The target is a Trm112p-like protein from Eutetramitia: MRLLVHNMMCCLKCESFPLKIEATEVENEEQDENKEFILNVLQRIDYDALKSAASNLSIEGLPESLPENVGENEAAMKSLHKLLLELQVRNGELVCTNPSCGRRYPIKDRIPNMVLRDDEVSELKK

The starting binder is a nanobody (VHH) of 114 residues: DVQLQESGGGLVQAGGSLRLSCAASGSVDSFDFMGWWRQAPGKEREFVARIFLGGYTNLADSVKGRFTISIDSAENTLALQMNRLKPEDTAVYYCFAFRFGLYWGQGTQVTVSS

Modelled complex:
Amino acid sequence: MRLLVHNMMCCLKCESFPLKIEATEVENEEQDENKEFILNVLQRIDYDALKSAASNLSIEGLPESLPENVGENEAAMKSLHKLLLELQVRNGELVCTNPSCGRRYPIKDRIPNMVLRDDEVSELKK
Amino acid sequence: DVQLQESGGGLVQAGGSLRLSCAASGSVDSFDFMGWWRQAPGKEREFVARIFLGGYTNLADSVKGRFTISIDSAENTLALQMNRLKPEDTAVYYCFAFRFGLYWGQGTQVTVSS
Repeated sequence: MRLLVHNMMCCLKCESFPLKIEATEVENEEQDENKEFILNVLQRIDYDALKSAASNLSIEGLPESLPENVGENEAAMKSLHKLLLELQVRNGELVCTNPSCGRRYPIKDRIPNMVLRDDEVSELKK
Repeated sequence: DVQLQESGGGLVQAGGSLRLSCAASGSVDSFDFMGWWRQAPGKEREFVARIFLGGYTNLADSVKGRFTISIDSAENTLALQMNRLKPEDTAVYYCFAFRFGLYWGQGTQVTVSS
């Protein structure tokens, strides 16, 4: 699972966001530098959710907030490149942080299982 | 290097149906997610639907219950089934995919007449 994908997911049961990542296996796949892509994506994501994901994975180097000149910060850009382009959660779980929900979604072979059971769909319509 | 090509657009009467397809130069199962955006004249591009590897989907509230997004692995296409079409669904529909980058198709026109 890519962290950009994580940034677009909420709990299917209660809509809580972001989901907590409990990874059992994490991978890095080397990618060519793409500064323009990173800067473009940062304008469209929830950065607090990205920081939360990084914290769940014990990854440091993200600034507390995104300055306009973040592209000039080599350390921040290196961390963002790793988080957005190279890192993948191979196995683990996504966990709803709503105390009254606590729903878990398995991640197996890079694929999060984010599918509602039929009995859960009617509860969301209220 | 990824190319996306939409098809299936056209003119349809209100209440009718259309099925959009998006062909990719690679396997549709290789993307982390694919989706559809639309842009009506004079409006900003808006999200319609998205499907993730593993079957998770998002739909915009304005299309829930009318539109269905799916992957057809046999045809190697992303599909958008659009039912009970309304004039406000008139737009250019763009295919979108993510893997190591963001990719957009050229768009297909959907026109819904009243």

The site on the target combines helices and loops. The helices supply Leu4, Val5, Met8, Phe37, Asn40, Arg44 and Leu85, and the loops supply Arg2, Met9, Cys10, Leu12, Gln31, Asn34 and the stretch from Ile111 to Val115. All structures and binding outcomes here are computed predictions, and none has been measured.

Residues are numbered sequentially along each chain, with no antibody numbering scheme. Each trial makes replacements in the nanobody's binding loops (CDR1, CDR2 and CDR3) and is compared with the best design so far, called the template. The first template is the starting nanobody, which the calculation cannot place reliably on the target.

Q: Trial 1 combines D32N in CDR1 with L53I in CDR2. Neither old residue has dependable contacts yet. What comes of removing a charge and reshaping a hydrophobic side chain?

A: The variant scores below the template and is set aside. Its placement is also uncertain, so contacts cannot explain the difference.

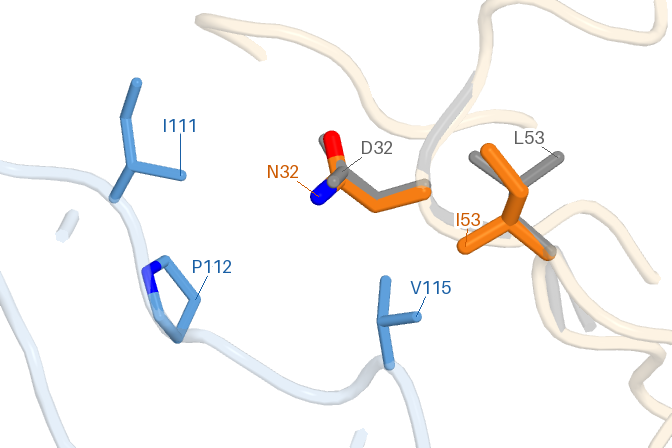
D32N and L53I are shown near target Ile111, Pro112 and Val115, with the old binder laid onto the new pose, old side chains in gray, new ones in orange and target residues in blue. Dashes in these pictures mark polar contacts in a single prediction; only those that persist from model to model count as bonds in the text.

Q: Trial 2 makes F100L in CDR3, where Phe100 has no established target partner. How does leucine compare with the aromatic ring?

A: The calculation favors it, and the variant becomes the template. The nanobody now has a credible position, with its Leu100 against target Arg2, Gln31 and Leu85. A smaller, more flexible hydrophobic side chain probably fits among these residues more easily than a rigid ring.

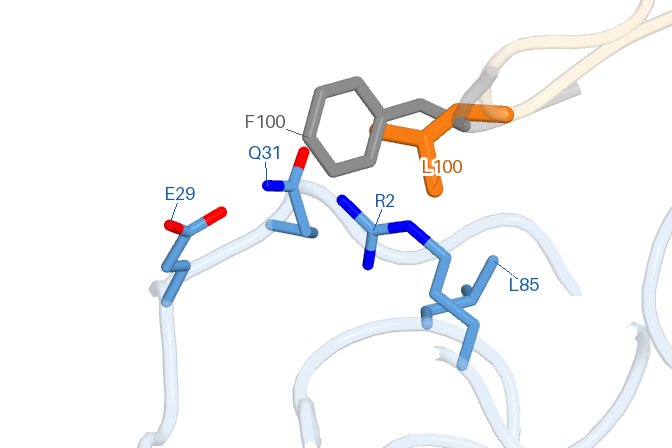
F100L is shown with target Arg2, Glu29, Gln31 and Leu85.

Q: Trial 3 makes L53T and Y56L in CDR2. Binder Leu53 rests on target Ile111. Binder Tyr56 lies against target Met9, Cys10, Leu12 and Met114 and forms a hydrogen bond to the Cys10 backbone. How does the pair fare?

A: It scores far below the template and is dropped. No reliable pose remains. Leucine cannot make the tyrosine's side-chain hydrogen bond, and threonine offers less nonpolar surface than leucine, so either replacement could be responsible.

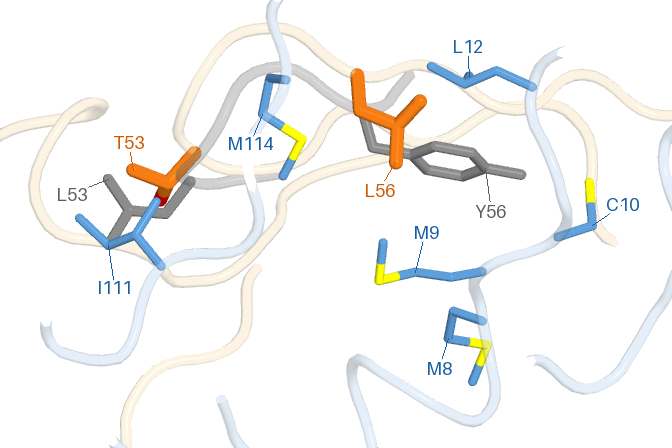
L53T and Y56L are shown with target Met9, Cys10, Leu12, Ile111 and Met114.

Q: Trial 4 makes F52W in CDR2. Binder Phe52 sits on a hydrophobic patch formed by target Val5, Met8 and Met9. What does a larger ring do here?

A: It is strongly disfavored by the calculation, and Phe52 stays. The binder can no longer be placed with confidence, which suggests that the patch lacks room for tryptophan.

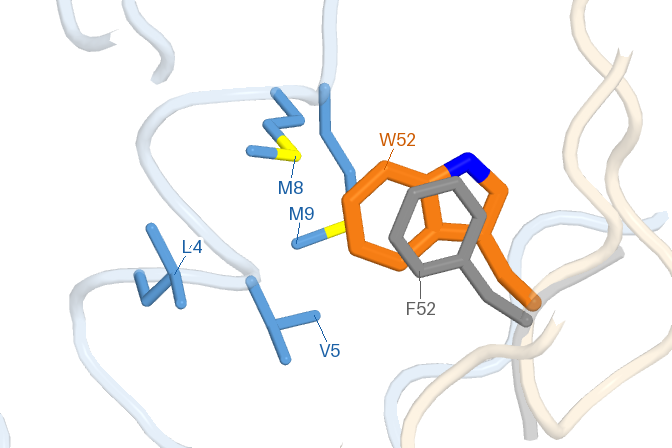
F52W is shown beside target Leu4, Val5, Met8 and Met9.

Q: Trial 5 changes CDR3 with F98V, R99Q and L102K. Binder Phe98 contacts target Leu4 and Phe37, while binder Arg99 and Leu102 have no consistent partners. What is the combined effect?

A: The variant scores above the template, and all three replacements carry forward. Binder Val98 keeps the contact with target Phe37, and binder Phe33 now meets target Leu4. The backbone of binder Leu100 gains a hydrogen bond to target Asn34. On the other hand, binder Leu53 loosens from target Ile111, and the new Lys102 puts a positive charge near target Arg44. The loops may settle well enough to outweigh these costs, but no single replacement can be credited.

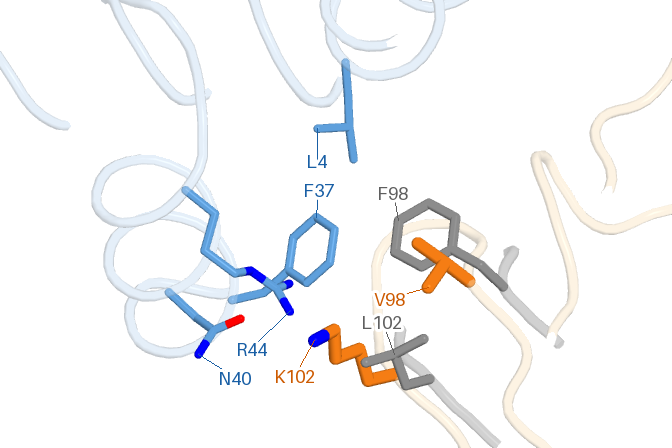
F98V and L102K are shown with target Leu4, Phe37, Asn40 and Arg44.

Q: Trial 6 makes G54H and Y56H in CDR2 and L100E in CDR3. Binder Gly54 shares a backbone hydrogen bond with target Met114. Binder Tyr56 contacts target Met9, Leu12 and Met114 and bonds to the Cys10 backbone. Binder Leu100 meets target Arg2, Gln31 and Leu85 and bonds to Asn34. How do these more polar side chains perform?

A: They score far below the template and are discarded. The pose becomes uncertain. Histidine could crowd position 54 or fail to match tyrosine's reach at 56, and glutamate could bury a charge beside target Leu85. The trial does not separate these possibilities.

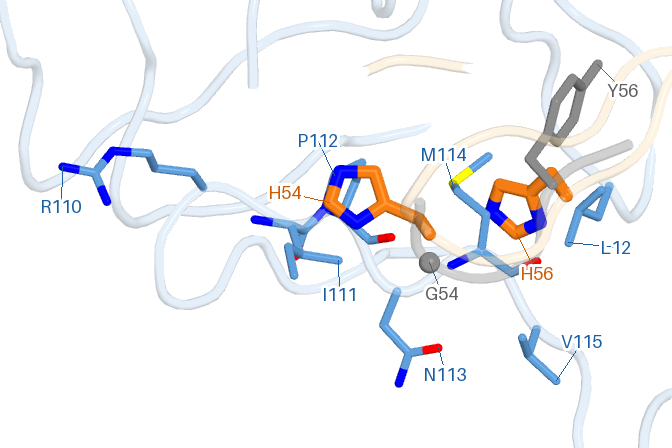
G54H and Y56H are laid onto the earlier design's pose near target Leu12 and Arg110 through Val115.

Q: Trial 7 makes R50Q in CDR2, where binder Arg50 leans on target Met8. What happens with a shorter, neutral side chain?

A: The calculation strongly disfavors it, so Arg50 is kept. No dependable pose emerges. Arginine's long side chain may cover target Met8 or support the neighboring binder loops, though that modest contact hardly explains so large an effect.

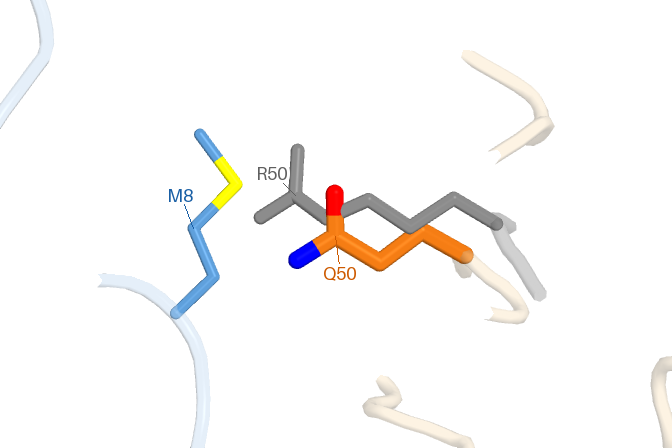
R50Q is shown next to target Met8.

Q: Trial 8 makes L53I alone. In the current template, binder Leu53 only grazes target Ile111 and Pro112. Does moving the side chain's branch point matter?

A: Yes, the variant scores above the template and takes its place. Binder Ile53 nestles against target Val5 and Ile111, so its shape seems to suit this hydrophobic gap. Trial 1 includes the same replacement, but alongside D32N and in a different template, which shows how a combined result can hide the value of one part.

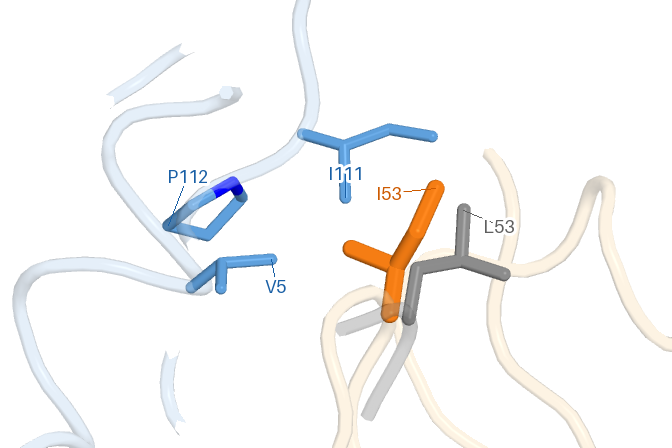
L53I is shown with target Val5, Ile111 and Pro112.

Q: Trial 9 pairs F33L in CDR1 with G55L in CDR2. Binder Phe33 covers target Leu4 and Met8, and binder Gly55 brushes target Met114. What does leucine do at these positions?

A: The pair is strongly disfavored and is not kept. The binder loses its well-defined position. Removing the ring may thin the hydrophobic packing, or replacing glycine may strain the CDR2 turn, and both could be true.

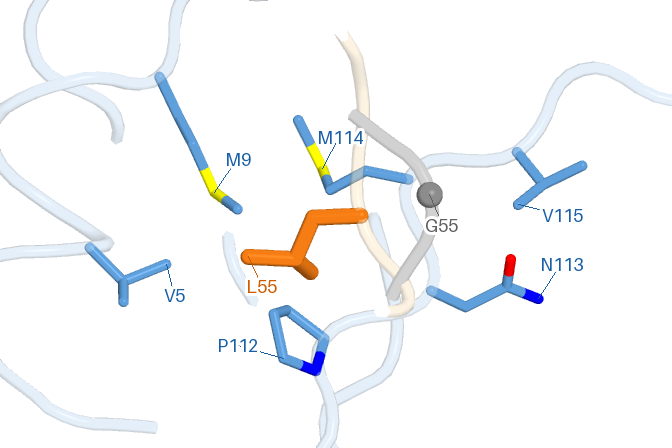
G55L is laid onto the earlier design's pose near target Val5, Met9 and Pro112 through Val115.

Q: Trial 10 makes F52K. Binder Phe52 currently lies on target Val5 and Met8. How does a flexible, charged side chain compare?

A: Lysine scores far below phenylalanine, and the template stands. There is no trustworthy pose to inspect, but a charge on this nonpolar patch would probably lose its surrounding water without gaining a partner.

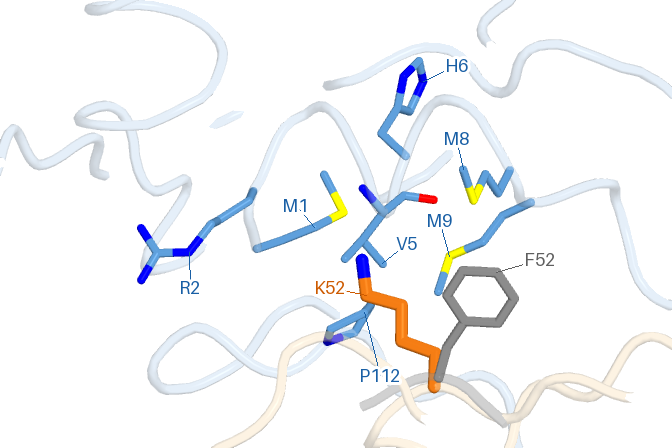
F52K is laid onto the earlier design's pose among target Arg2, Val5, Met8 and Met9.

Q: Trial 11 makes D32N alone. Binder Asp32 contacts target Arg2 and Val5 and forms a salt bridge with that arginine. What follows when the shape is kept and the charge removed?

A: The calculation strongly disfavors the change, and Asp32 remains. The variant has no settled placement. Since asparagine is nearly the same size as aspartate, loss of the salt bridge is the likeliest cause.

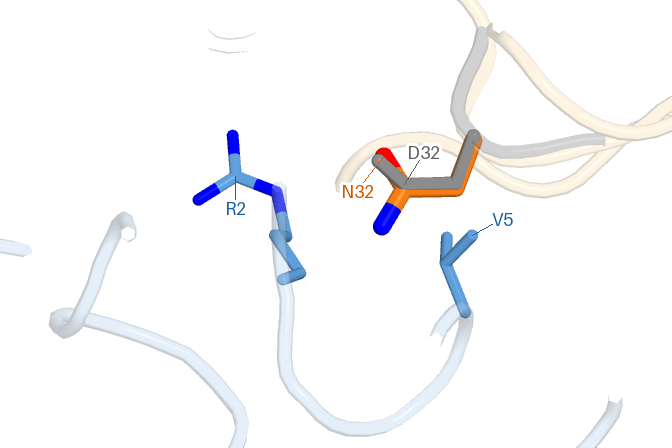
D32N is laid onto the earlier design's pose beside target Arg2 and Val5.

Q: Trial 12 makes D32S, replacing the same aspartate next to target Arg2 and Val5. How does a small hydroxyl side chain fare?

A: It also scores far below the template and is dropped, again without a reliable pose. Serine and asparagine can both form hydrogen bonds, so together these trials suggest that the negative charge is what counts.

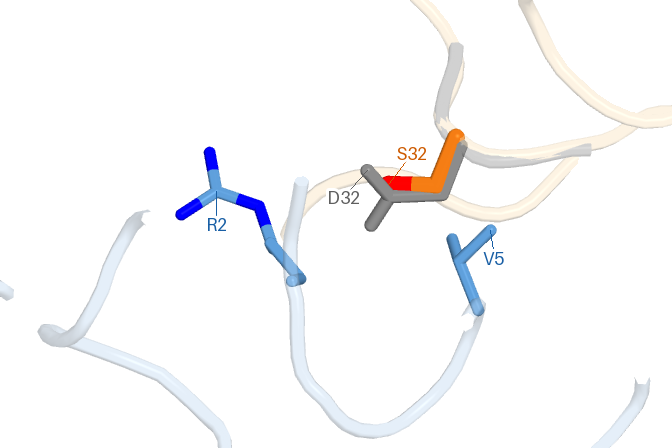
D32S is laid onto the earlier design's pose with target Arg2 and Val5.

Q: Trial 13 makes G101L in CDR3. Binder Gly101 lightly touches target Asn34 and Phe37. What does an added hydrophobic side chain bring?

A: The variant is strongly disfavored, so glycine stays. Binder Leu101 only skims target Asn34. Elsewhere, binder Ile53 loses target Val5, binder Val98 loses target Phe37, and the backbone of binder Leu100 loses its bond to target Asn34. Glycine probably permits a loop shape on which these other contacts depend.

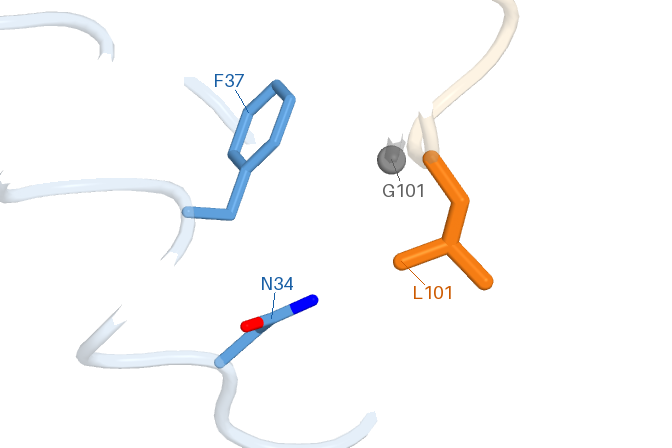
G101L is shown with target Asn34 and Phe37.

Q: Trial 14 combines R50W, I53W and G101E. Binder Arg50 now makes only slight contact with target Met8, binder Ile53 sits against target Val5 and Ile111, and binder Gly101 grazes target Asn34 and Phe37. What do two large rings and an acid do?

A: They score far below the template, and none is kept. The complex cannot be modelled with confidence. Tryptophan may overcrowd CDR2, and trial 13 suggests that losing Gly101 could be costly in itself, but the cause is not isolated.

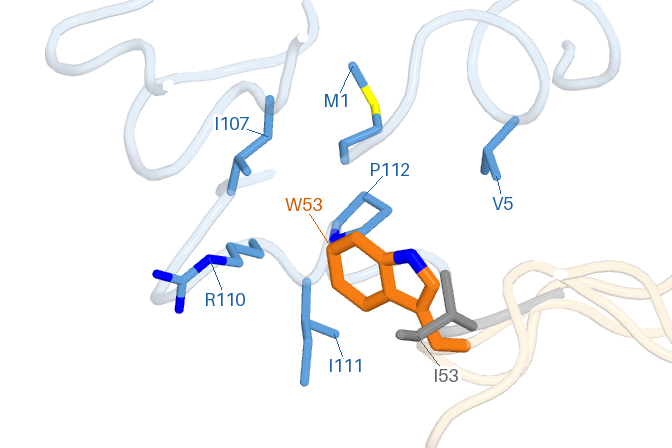
I53W is laid onto the earlier design's pose near target Val5, Ile107, Ile111 and Pro112.

Q: Trial 15 makes Q99R and K102Q in CDR3. Binder Gln99 has no lasting contact, and binder Lys102 lies near target Arg44. What is the effect of moving the positive charge along the loop?

A: The calculation favors the pair, which gives a new template. Binder Gln102 rests on target Phe37, and the like-charge pairing with target Arg44 is gone. That relief may explain the gain, although the restored binder Arg99 sits near another positive residue, target Arg2. Neither replacement is tested alone.

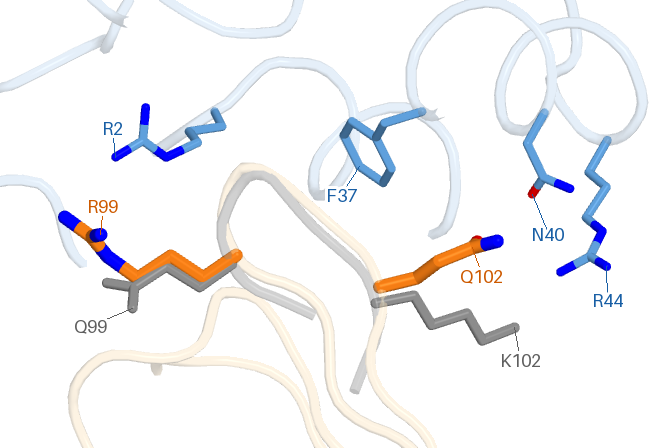
Q99R and K102Q are shown with target Arg2, Phe37, Asn40 and Arg44.

Q: Trial 16 makes F52V. In this template, binder Phe52 touches target Val5, Met8 and Met9. How does a small, branched side chain compare?

A: Valine scores above phenylalanine and is carried forward. It keeps target Val5 and Met9 while giving up Met8. Binder Gly54 regains a backbone hydrogen bond with target Met114, and binder Tyr56 again presses on target Cys10. A compact nonpolar residue may let CDR2 sit closer, a reading that also fits the results for bulky tryptophan and charged lysine.

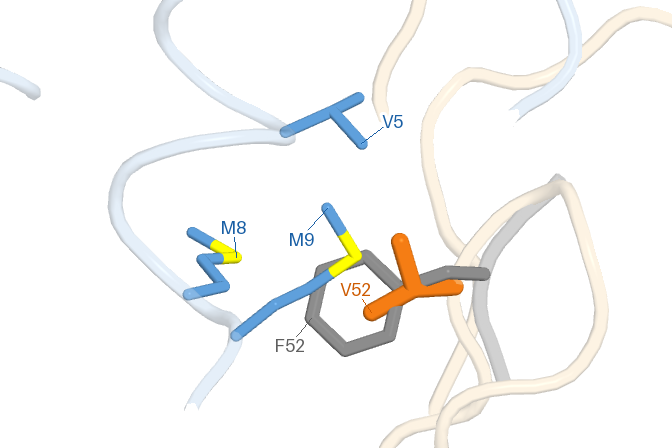
F52V is shown with target Val5, Met8 and Met9.

The best design overall comes from trial 16 and scores far above the starting nanobody, with a confidently predicted interface. It carries F52V, L53I, F98V, F100L and L102Q: DVQLQESGGGLVQAGGSLRLSCAASGSVDSFDFMGWWRQAPGKEREFVARIVIGGYTNLADSVKGRFTISIDSAENTLALQMNRLKPEDTAVYYCFAVRLGQYWGQGTQVTVSS

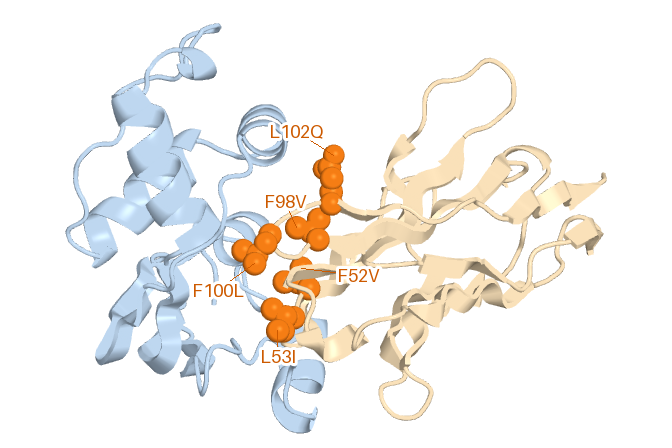
The final complex is shown with the target in pale blue, the binder in pale orange and the side chains that differ from the start as orange spheres.

Against this target, the predictions favor closely fitted hydrophobic contacts supported by a salt bridge and hydrogen bonds involving the backbone. Small or medium aliphatic side chains suit several binder positions: Val52 on target Val5 and Met9, Ile53 on target Val5 and Ile111, and Leu100 by target Arg2, Gln31 and Leu85. Binder Val98 and Gln102 both meet target Phe37, though each arrives with other replacements.

The predictions also favor keeping the binder's negative Asp32 opposite target Arg2, its long Arg50 by target Met8, and glycine at 101. The best design retains binder Phe33 over target Leu4 and Met8, Tyr56 bonded to the backbone of target Cys10, and Gly54 and Gly55 in the turn beside target Met114. The evidence for these four comes from their contacts and from combined replacements only.

The changes to avoid, as far as the calculation shows, are extra bulk or a positive charge at binder position 52, a neutral residue at 32, glutamine at 50 and a large side chain at 101. A positive charge beside target Arg44 is tolerated but is probably better left out.